# Mutating a nanobody against the exodeoxyribonuclease 7 small subunit

Target, the exodeoxyribonuclease 7 small subunit from Oscillospiraceae: MKELNDKMDFEEAYTALREVVAQLEDPKNKIEDNIALYEKACRLVLFCRRKLDEAKMQITDINERIAQLKDSGDKIFEEEA

Starting nanobody, numbered sequentially along the chain: QLQLQESGPGLVKPSETLSLTCTVSGGSISDDFYAWGWIRQPPGKGLEWIGHIFLDVSPRYNPSLENRVTISVDTSKNQFSLKLSSVTAADTAVYYCARSVLLSSSAESFNYRGQGTLVTVSS

Here is the predicted structure of the unmutated complex.
């Protein structure tokens, strides 16, 4: 698996989202801090959605690659359909 | 590849200000889902969180150091810095800059740290 993008993986982004949400609950925050935290939370939600979409596409690709195997072993997934 | 590199003087006189800079390469400080911070390890002791910045949010500092520490960011140079004033021999340590998604605890920080730089406080 490539590390080409040095951006967060899904687990890291989900952790960051939880941390940001927890900080939003701090009653001592200034309004400017809460605005910045909210904007970060929104962008983290979108990032998590994109990572889930990527995982879905990887599962589809894996299924297509398995379907291309022509031998007896190809039946593993076809028998379940 | 994300890399963090500390720079600054390795020797500081007592009562003066320790000043370090972290240069970030292979990533951007403007990528603001991370906290950017400083930790240190005095000789023979464990790691101590100094403080961090979460971009556009008020900085947080270790309460034991809070009155002497300033962390700042220069996004145009992709750098962040540490100033620790009024140093004593107790401030001798290896100083690391680091990146974390954890906002309330440095001990569980992710393992993206610089190499570390020894700063000695001595006459």
């Amino acid at each position: 698996m490539k590390e080409l993008n040095d951006k967060m993986d899904f687990e890291e982004a989900y952790t960051a989202l939880r941390e940001v949400v927890a900080q939003l609950e701090d009653p001592k925050n200034k309004i400017e801090d809460n605005i910045a935290l909210y904007e970060k939370a929104c962008r983290l939600v979108l990032f998590c959605r994109r990572k889930l979409d990527e995982a879905k596409m990887q599962i589809t690709d894996i299924n297509e690659r398995i379907a291309q195997l022509k031998d007896s072993g190809d039946k593993i997934f076809e028998e379940e359909a | 590849q994300l890399q963090l590199q500390e720079s600054g003087p390795g020797l500081v006189k007592p009562s003066e200000t320790l000043s370090l800079t972290c240069t970030v390469s292979g990533g951007s400080i403007s990528d603001d889902f991370y906290a950017w911070g400083w930790i240190r390890q005095p000789p023979g002791k464990g790691l101590e969180w100094i403080g961090h910045i979460f971009l556009d949010v008020s900085p947080r500092y270790n309460p034991s150091l809070e009155n002497r520490v300033t962390i700042s960011v220069d996004t145009s140079k992709n750098q962040f810095s540490l100033k620790l004033s009024s140093v004593t021999a107790a401030d001798t340590a290896v100083y690391y800059c680091a990146r974390s998604v954890l906002l309330s605890s440095s001990a569980e920080s992710f393992n993206y740290r610089g190499q570390g730089t020894l700063v000695t406080v001595s006459s």

All structures and binding outcomes described here were computed by a predictive model, and none was measured in the laboratory.

## Hydrophobic contacts across the three loops

The first variant carried the nanobody mutations G26V/F54H/F110E. In CDR2, F54 had rested against target V20, L37 and K40, while G26 and F110 had no lasting contact. The combination was computed to be unfavorable, and no reliable bound structure emerged. A more polar histidine may have suited that hydrophobic patch poorly, though its effect was not isolated.

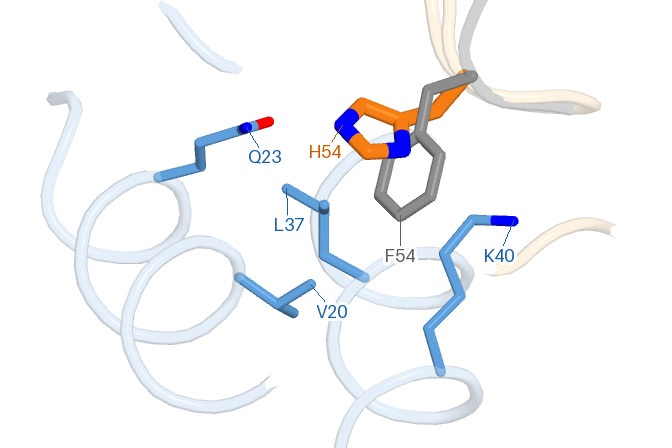
F54H, with the old side chain in gray, the new one in orange, and target V20, Q23, L37 and K40 in blue. Here and below, any dashes link polar atoms that lie close in one sampled model; only those that persist from model to model count as bonds in the text.

L103Y/S104N altered CDR3, where L103 had lain against target E19, V20 and Q23 and hydrogen-bonded to E19 through its backbone. Its neighbor S104 only grazed E19. The modelled interaction got weaker, and the nanobody could not be placed with confidence. Tyrosine was possibly too bulky for the leucine's site.

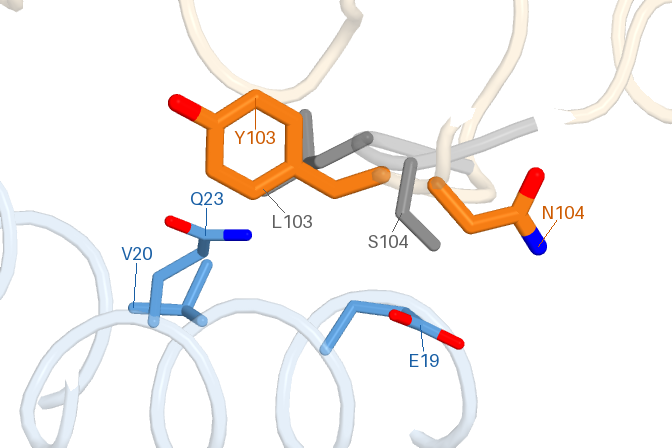
L103Y/S104N beside target E19, V20 and Q23.

F33D replaced a CDR1 ring that had leaned on target R43 and L44. This was computed to be unfavorable, leaving the binding geometry uncertain. Aspartate can pair with arginine, but that apparently could not make up for the lost hydrophobic surface.

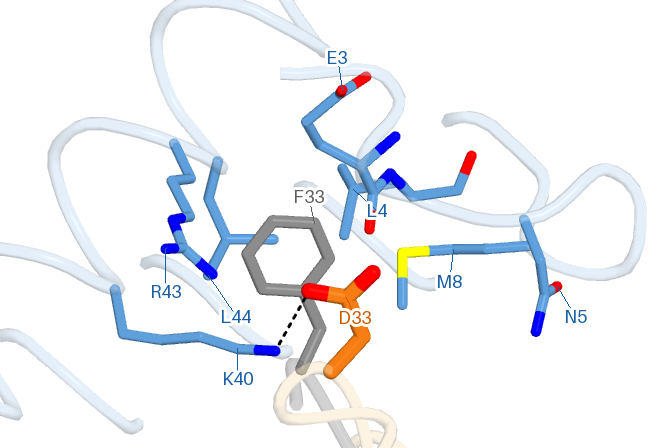
F33D among target residues including M8, K40, R43 and L44.

In D56G/V101P/S105G, the original V101 had contacted target E12, T15 and A16, D56 had brushed target D33 and A36, and S105 had no steady partner. The modelled interaction weakened, with no dependable complex. Proline restricts the backbone and may have distorted CDR3.

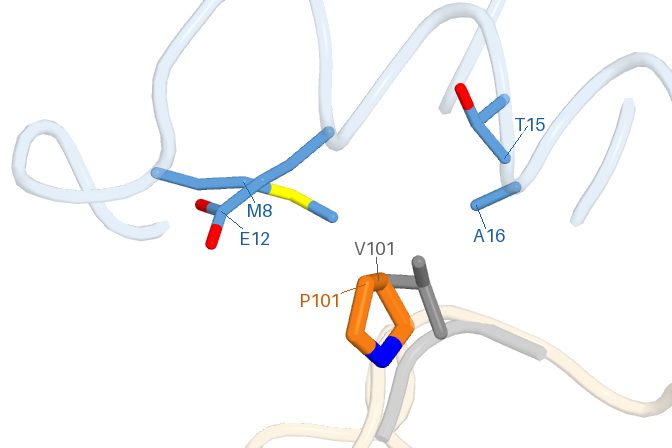
V101P near target M8, E12, T15 and A16.

## Edges and backbone of the binding loops

N111D changed a CDR3 residue with no regular target contact. The modelled interaction was essentially unchanged, so the starting design remained the current lead. The new aspartate lay near target E12, but any repulsion between the two acids seemed to cost little.

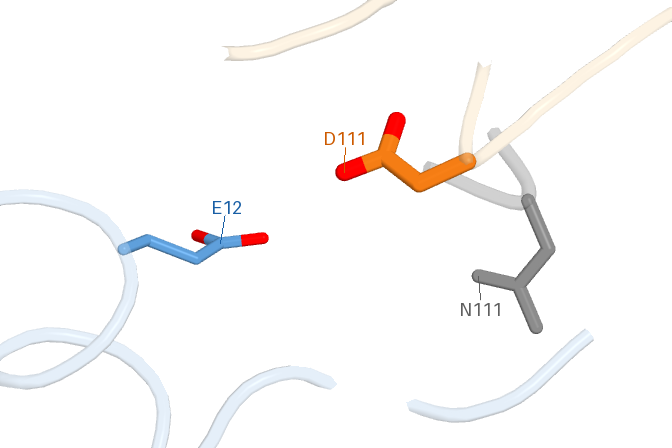
N111D and target E12.

L55F came at a CDR2 position whose backbone had hydrogen-bonded to target K40. It was computed to be strongly unfavorable, and no trustworthy bound arrangement was found. The larger ring may have displaced the loop and the backbone bond with it.

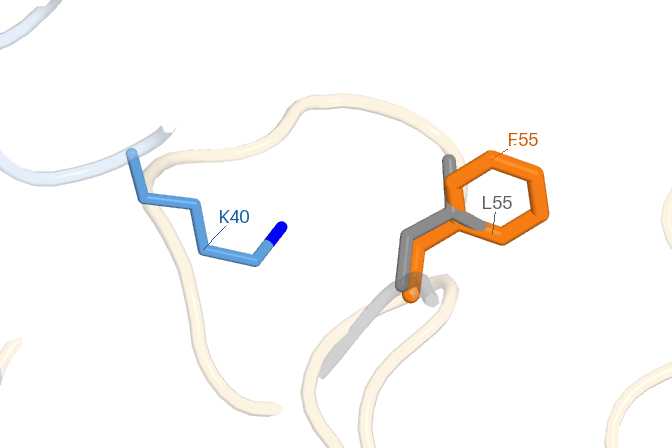
L55F next to target K40.

D56G/L102G/S105G removed three side chains. L102 had pressed against target E19, D56 had skimmed target D33 and A36, and S105 had no stable contact. The modelled interaction got stronger, and this variant became the current lead. G56 kept the light contacts, G102 scarcely reached E19, and nanobody L103 gained a backbone hydrogen bond to target Q23. A trimmer CDR3 may have settled more easily onto the helix. Since D56G/S105G had also accompanied V101P, the contrast pointed to positions 101 and 102.

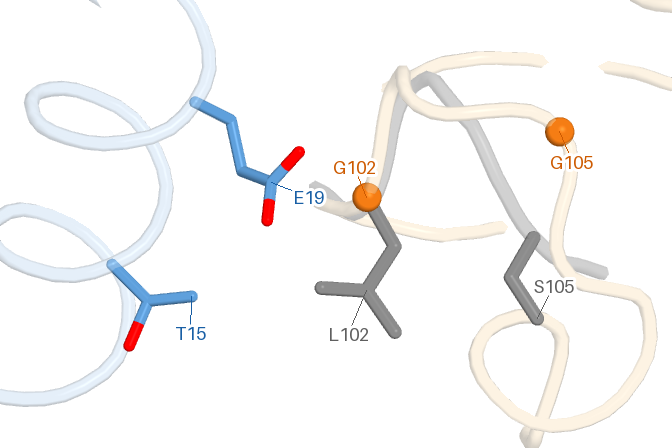
L102G/S105G with target T15 and E19.

F33W/F54V/S58K changed three contact residues together. F33 had met target M8, R43 and L44, F54 had covered target V20, L37 and K40, and S58 had hydrogen-bonded to target D33 through both backbone and side chain. The modelled interaction became much weaker, and the nanobody's placement was unresolved. Enlarging one ring, removing another and losing the serine hydroxyl could each have contributed.

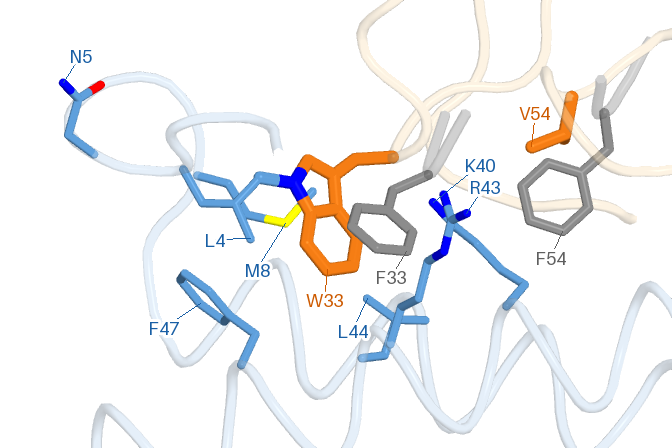
F33W/F54V with target residues including M8, K40, R43, L44 and F47.

## CDR3 beside target E19

S100G removed a side chain that had made no steady contact with the target. It was computed to be favorable and was carried into the current lead. Glycine made none either, so contacts did not explain the gain; extra backbone freedom may have eased the loop's fit.

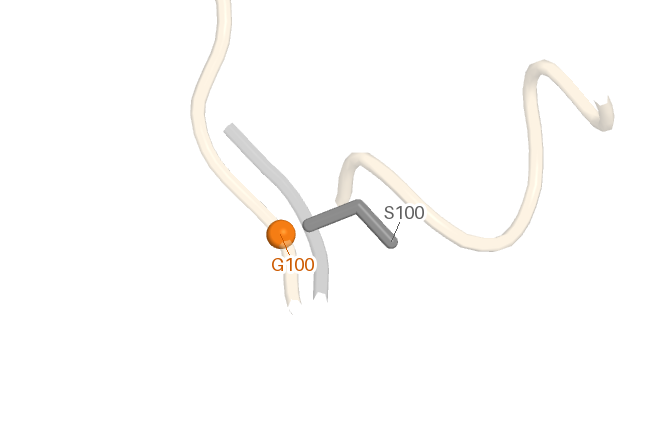
S100G, with no target residue close enough to draw.

G102T put a side chain where glycine had only grazed target E19. The mutation was computed to be highly unfavorable. Threonine now lay against E19, and nanobody D32 was no longer near the like charge of target E39, yet neither change accounted for the loss. The loop probably needed glycine's small size or flexibility more than an added contact.

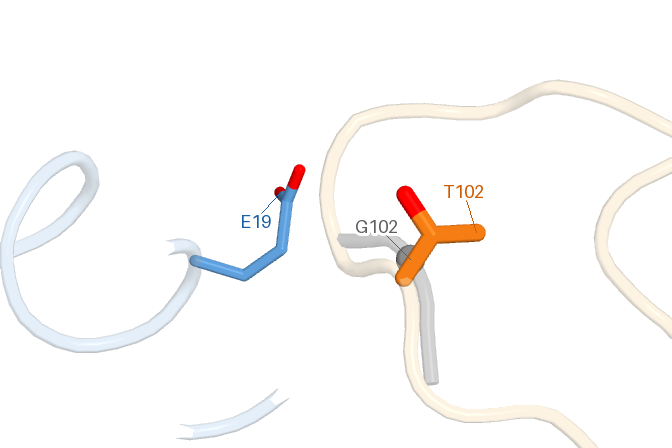
G102T beside target E19.

## CDR1 and its neighbors

I29V/A35V changed two CDR1 residues, neither in regular contact with the target. The modelled interaction strengthened, and both mutations joined the current lead. Neither valine gained a contact, while target Q23 lost its packing with nanobody R60 and its hydrogen bond to the L103 backbone. The benefit was presumably indirect, perhaps through better internal support of CDR1.

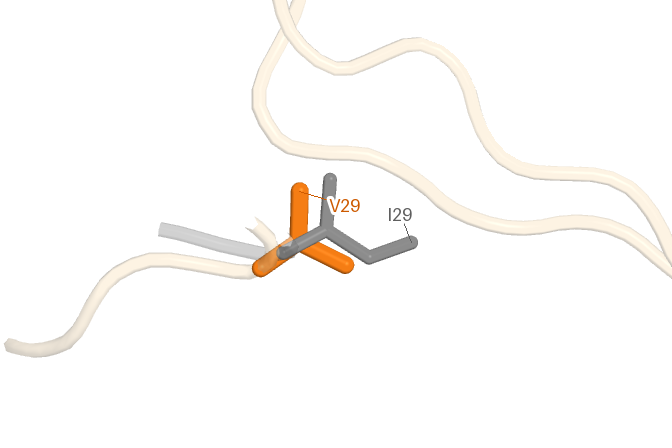
I29V, with no target residue near enough to show.

D32G removed an aspartate that had formed salt bridges with target K40 and R43, plus a backbone hydrogen bond to K40. The modelled interaction got far weaker. Glycine hardly touched either residue, and the nanobody shifted, pulling its Y34 off target M8 and E12. New contacts, including a salt bridge from nanobody D31 to R43, did not compensate, suggesting that D32 helped set the whole orientation.

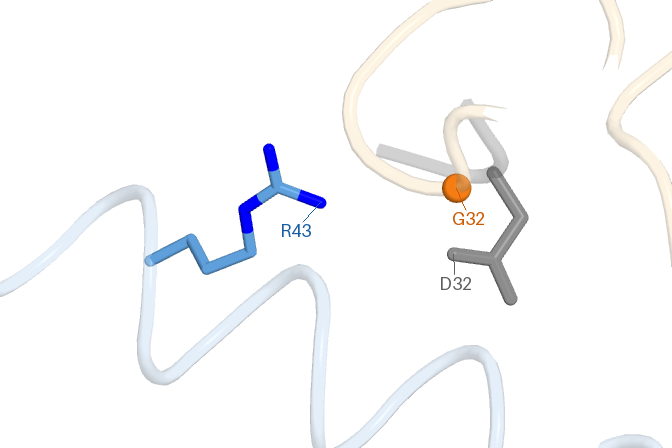
D32G near target R43, with the old binder laid onto the new pose.

Y34I/L55G/L103I spanned all three loops. Y34 had contacted target M8 and hydrogen-bonded to E12, the L55 backbone had bonded to target K40, and L103 had covered target E19, V20 and Q23. The set was computed to be very unfavorable. G55 and I103 preserved their positions' contacts, but I34 lost E12 and only brushed M8. Despite some new contacts elsewhere, nanobody D32 lost its salt bridge to K40, and V101 left target T15 and A16. Losing the tyrosine was a plausible cause, though it was not tested alone.

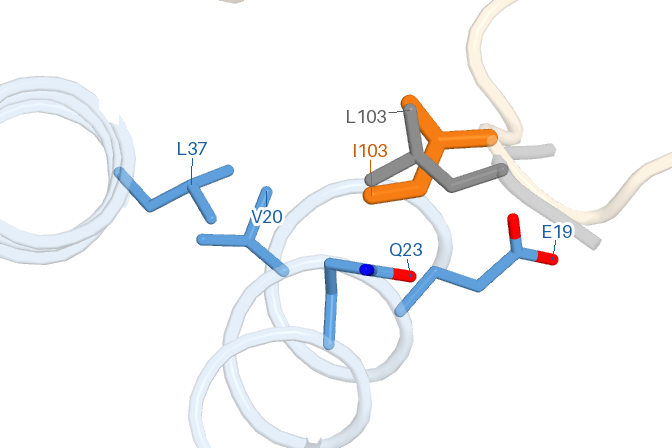
L103I against target E19, V20, Q23 and L37.

## Around target V20 and Q23

In G26N/R60L, G26 had no steady partner, whereas R60 had made a salt bridge with target D26 and hydrogen bonds to Q23 and N29. The modelled interaction stayed about level, and the current lead was kept. Neither new residue held a target contact. Arginine's polar bonds may have been worth little, as often happens where water competes for them.

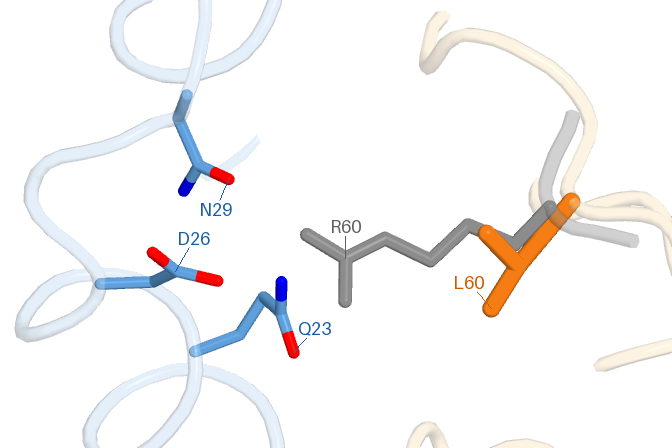
R60L with target Q23, D26 and N29.

S30D/L103R introduced two charges. S30 had lightly touched target K2, and L103 had nestled against target E19, V20 and Q23. A much weaker modelled interaction followed. D30 gained a backbone hydrogen bond to K2 and R103 kept the one to E19, but the leucine's packing vanished, and nanobody V101 lost target A16. The site likely favored a compact hydrophobic group, even with an acid nearby.

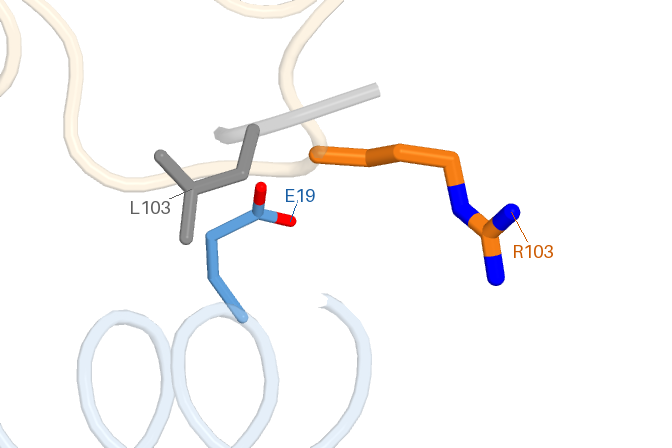
L103R near target E19, with the old binder superimposed on the new pose.

F54M exchanged the ring lying on target V20, L37 and K40 for a flexible chain. It was computed to be unfavorable. Methionine retained only K40, suggesting that a broad, nonpolar ring was needed to reach V20 and L37, in keeping with the earlier histidine and valine variants.

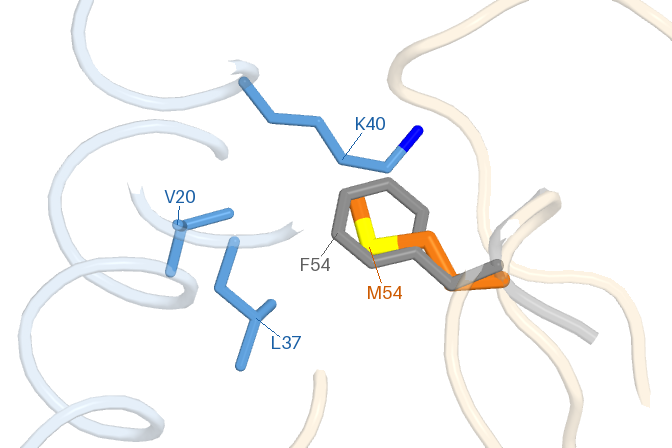
F54M facing target V20, L37 and K40.

## Glycines in CDR2 and CDR3

G56D/G102E placed acids where G56 had skimmed target D33 and A36 and G102 had grazed target E19. The modelled interaction weakened sharply. D56 only brushed A36, E102 pressed against the like-charged E19, and nanobody Y34 lost its packing with target E12. Repulsion and crowding at 102 seemed the likeliest explanation, although D56 may have contributed.

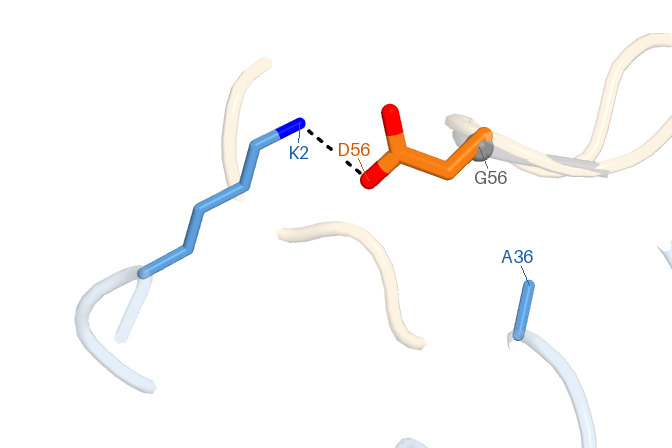
G56D with target K2 and A36.

V29I/G100S/G102T restored two starting residues at positions without steady contacts and replaced the glycine just touching target E19. The variant was computed to be unfavorable. I29 and S100 stayed out of contact, while T102 again lay against E19. The result fitted a preference for glycine at 100 and 102, although contacts did not explain why the loss was smaller than for G102T alone.

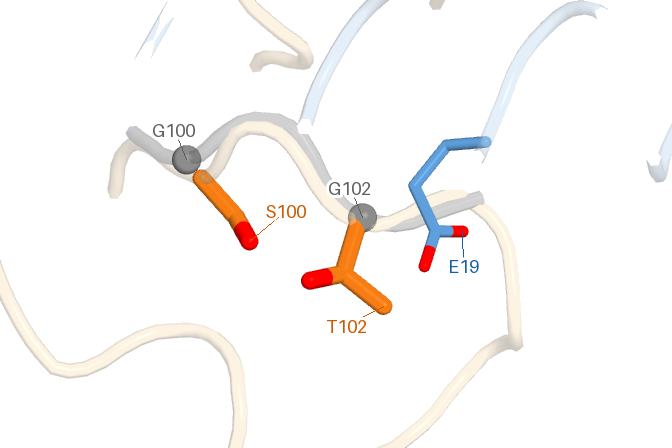
G102T/G100S near target E19.

## The whole interface

The best design carried I29V/A35V/D56G/S100G/L102G/S105G. Its complex was predicted with confidence, and its modelled interaction was far stronger than that of the starting nanobody.

Final sequence: QLQLQESGPGLVKPSETLSLTCTVSGGSVSDDFYVWGWIRQPPGKGLEWIGHIFLGVSPRYNPSLENRVTISVDTSKNQFSLKLSSVTAADTAVYYCARGVGLSGSAESFNYRGQGTLVTVSS

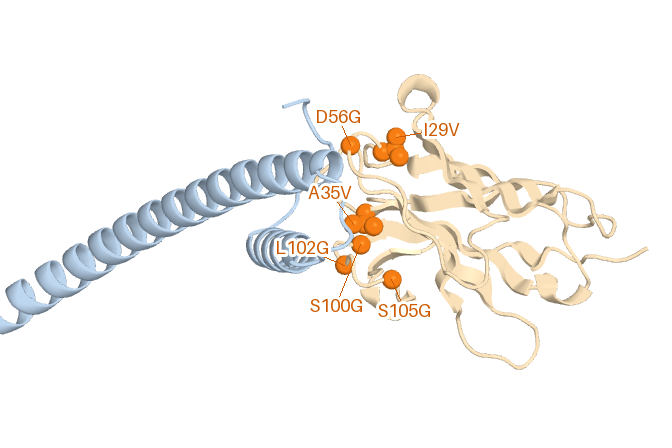
The final complex, with the target in pale blue, the binder in pale orange and side chains that differ from the start as orange spheres.

The predictions favored keeping an acid at nanobody position 32 for target K40 and R43, phenylalanine at 33 against target M8, R43, L44 and F47, and phenylalanine at 54 across target V20, L37 and K40. Combined mutations also supported, less directly, tyrosine at 34 for target M8 and E12, and leucine at 103 for target E19, V20 and Q23. Nanobody V57, S58 and V101 added contacts and R99 formed a salt bridge with target E12, but none was tested alone. Nanobody R60 appeared dispensable.

The predicted gains came around these anchors, from glycine at 100, the glycine set at 56, 102 and 105, and the valine pair at 29 and 35. The predictions disfavored removing the acid at 32 or the rings at 33 and 54, and placing phenylalanine at 55 or threonine at 102. With less certainty, they also argued against proline at 101, glutamate at 102, and tyrosine or arginine at 103.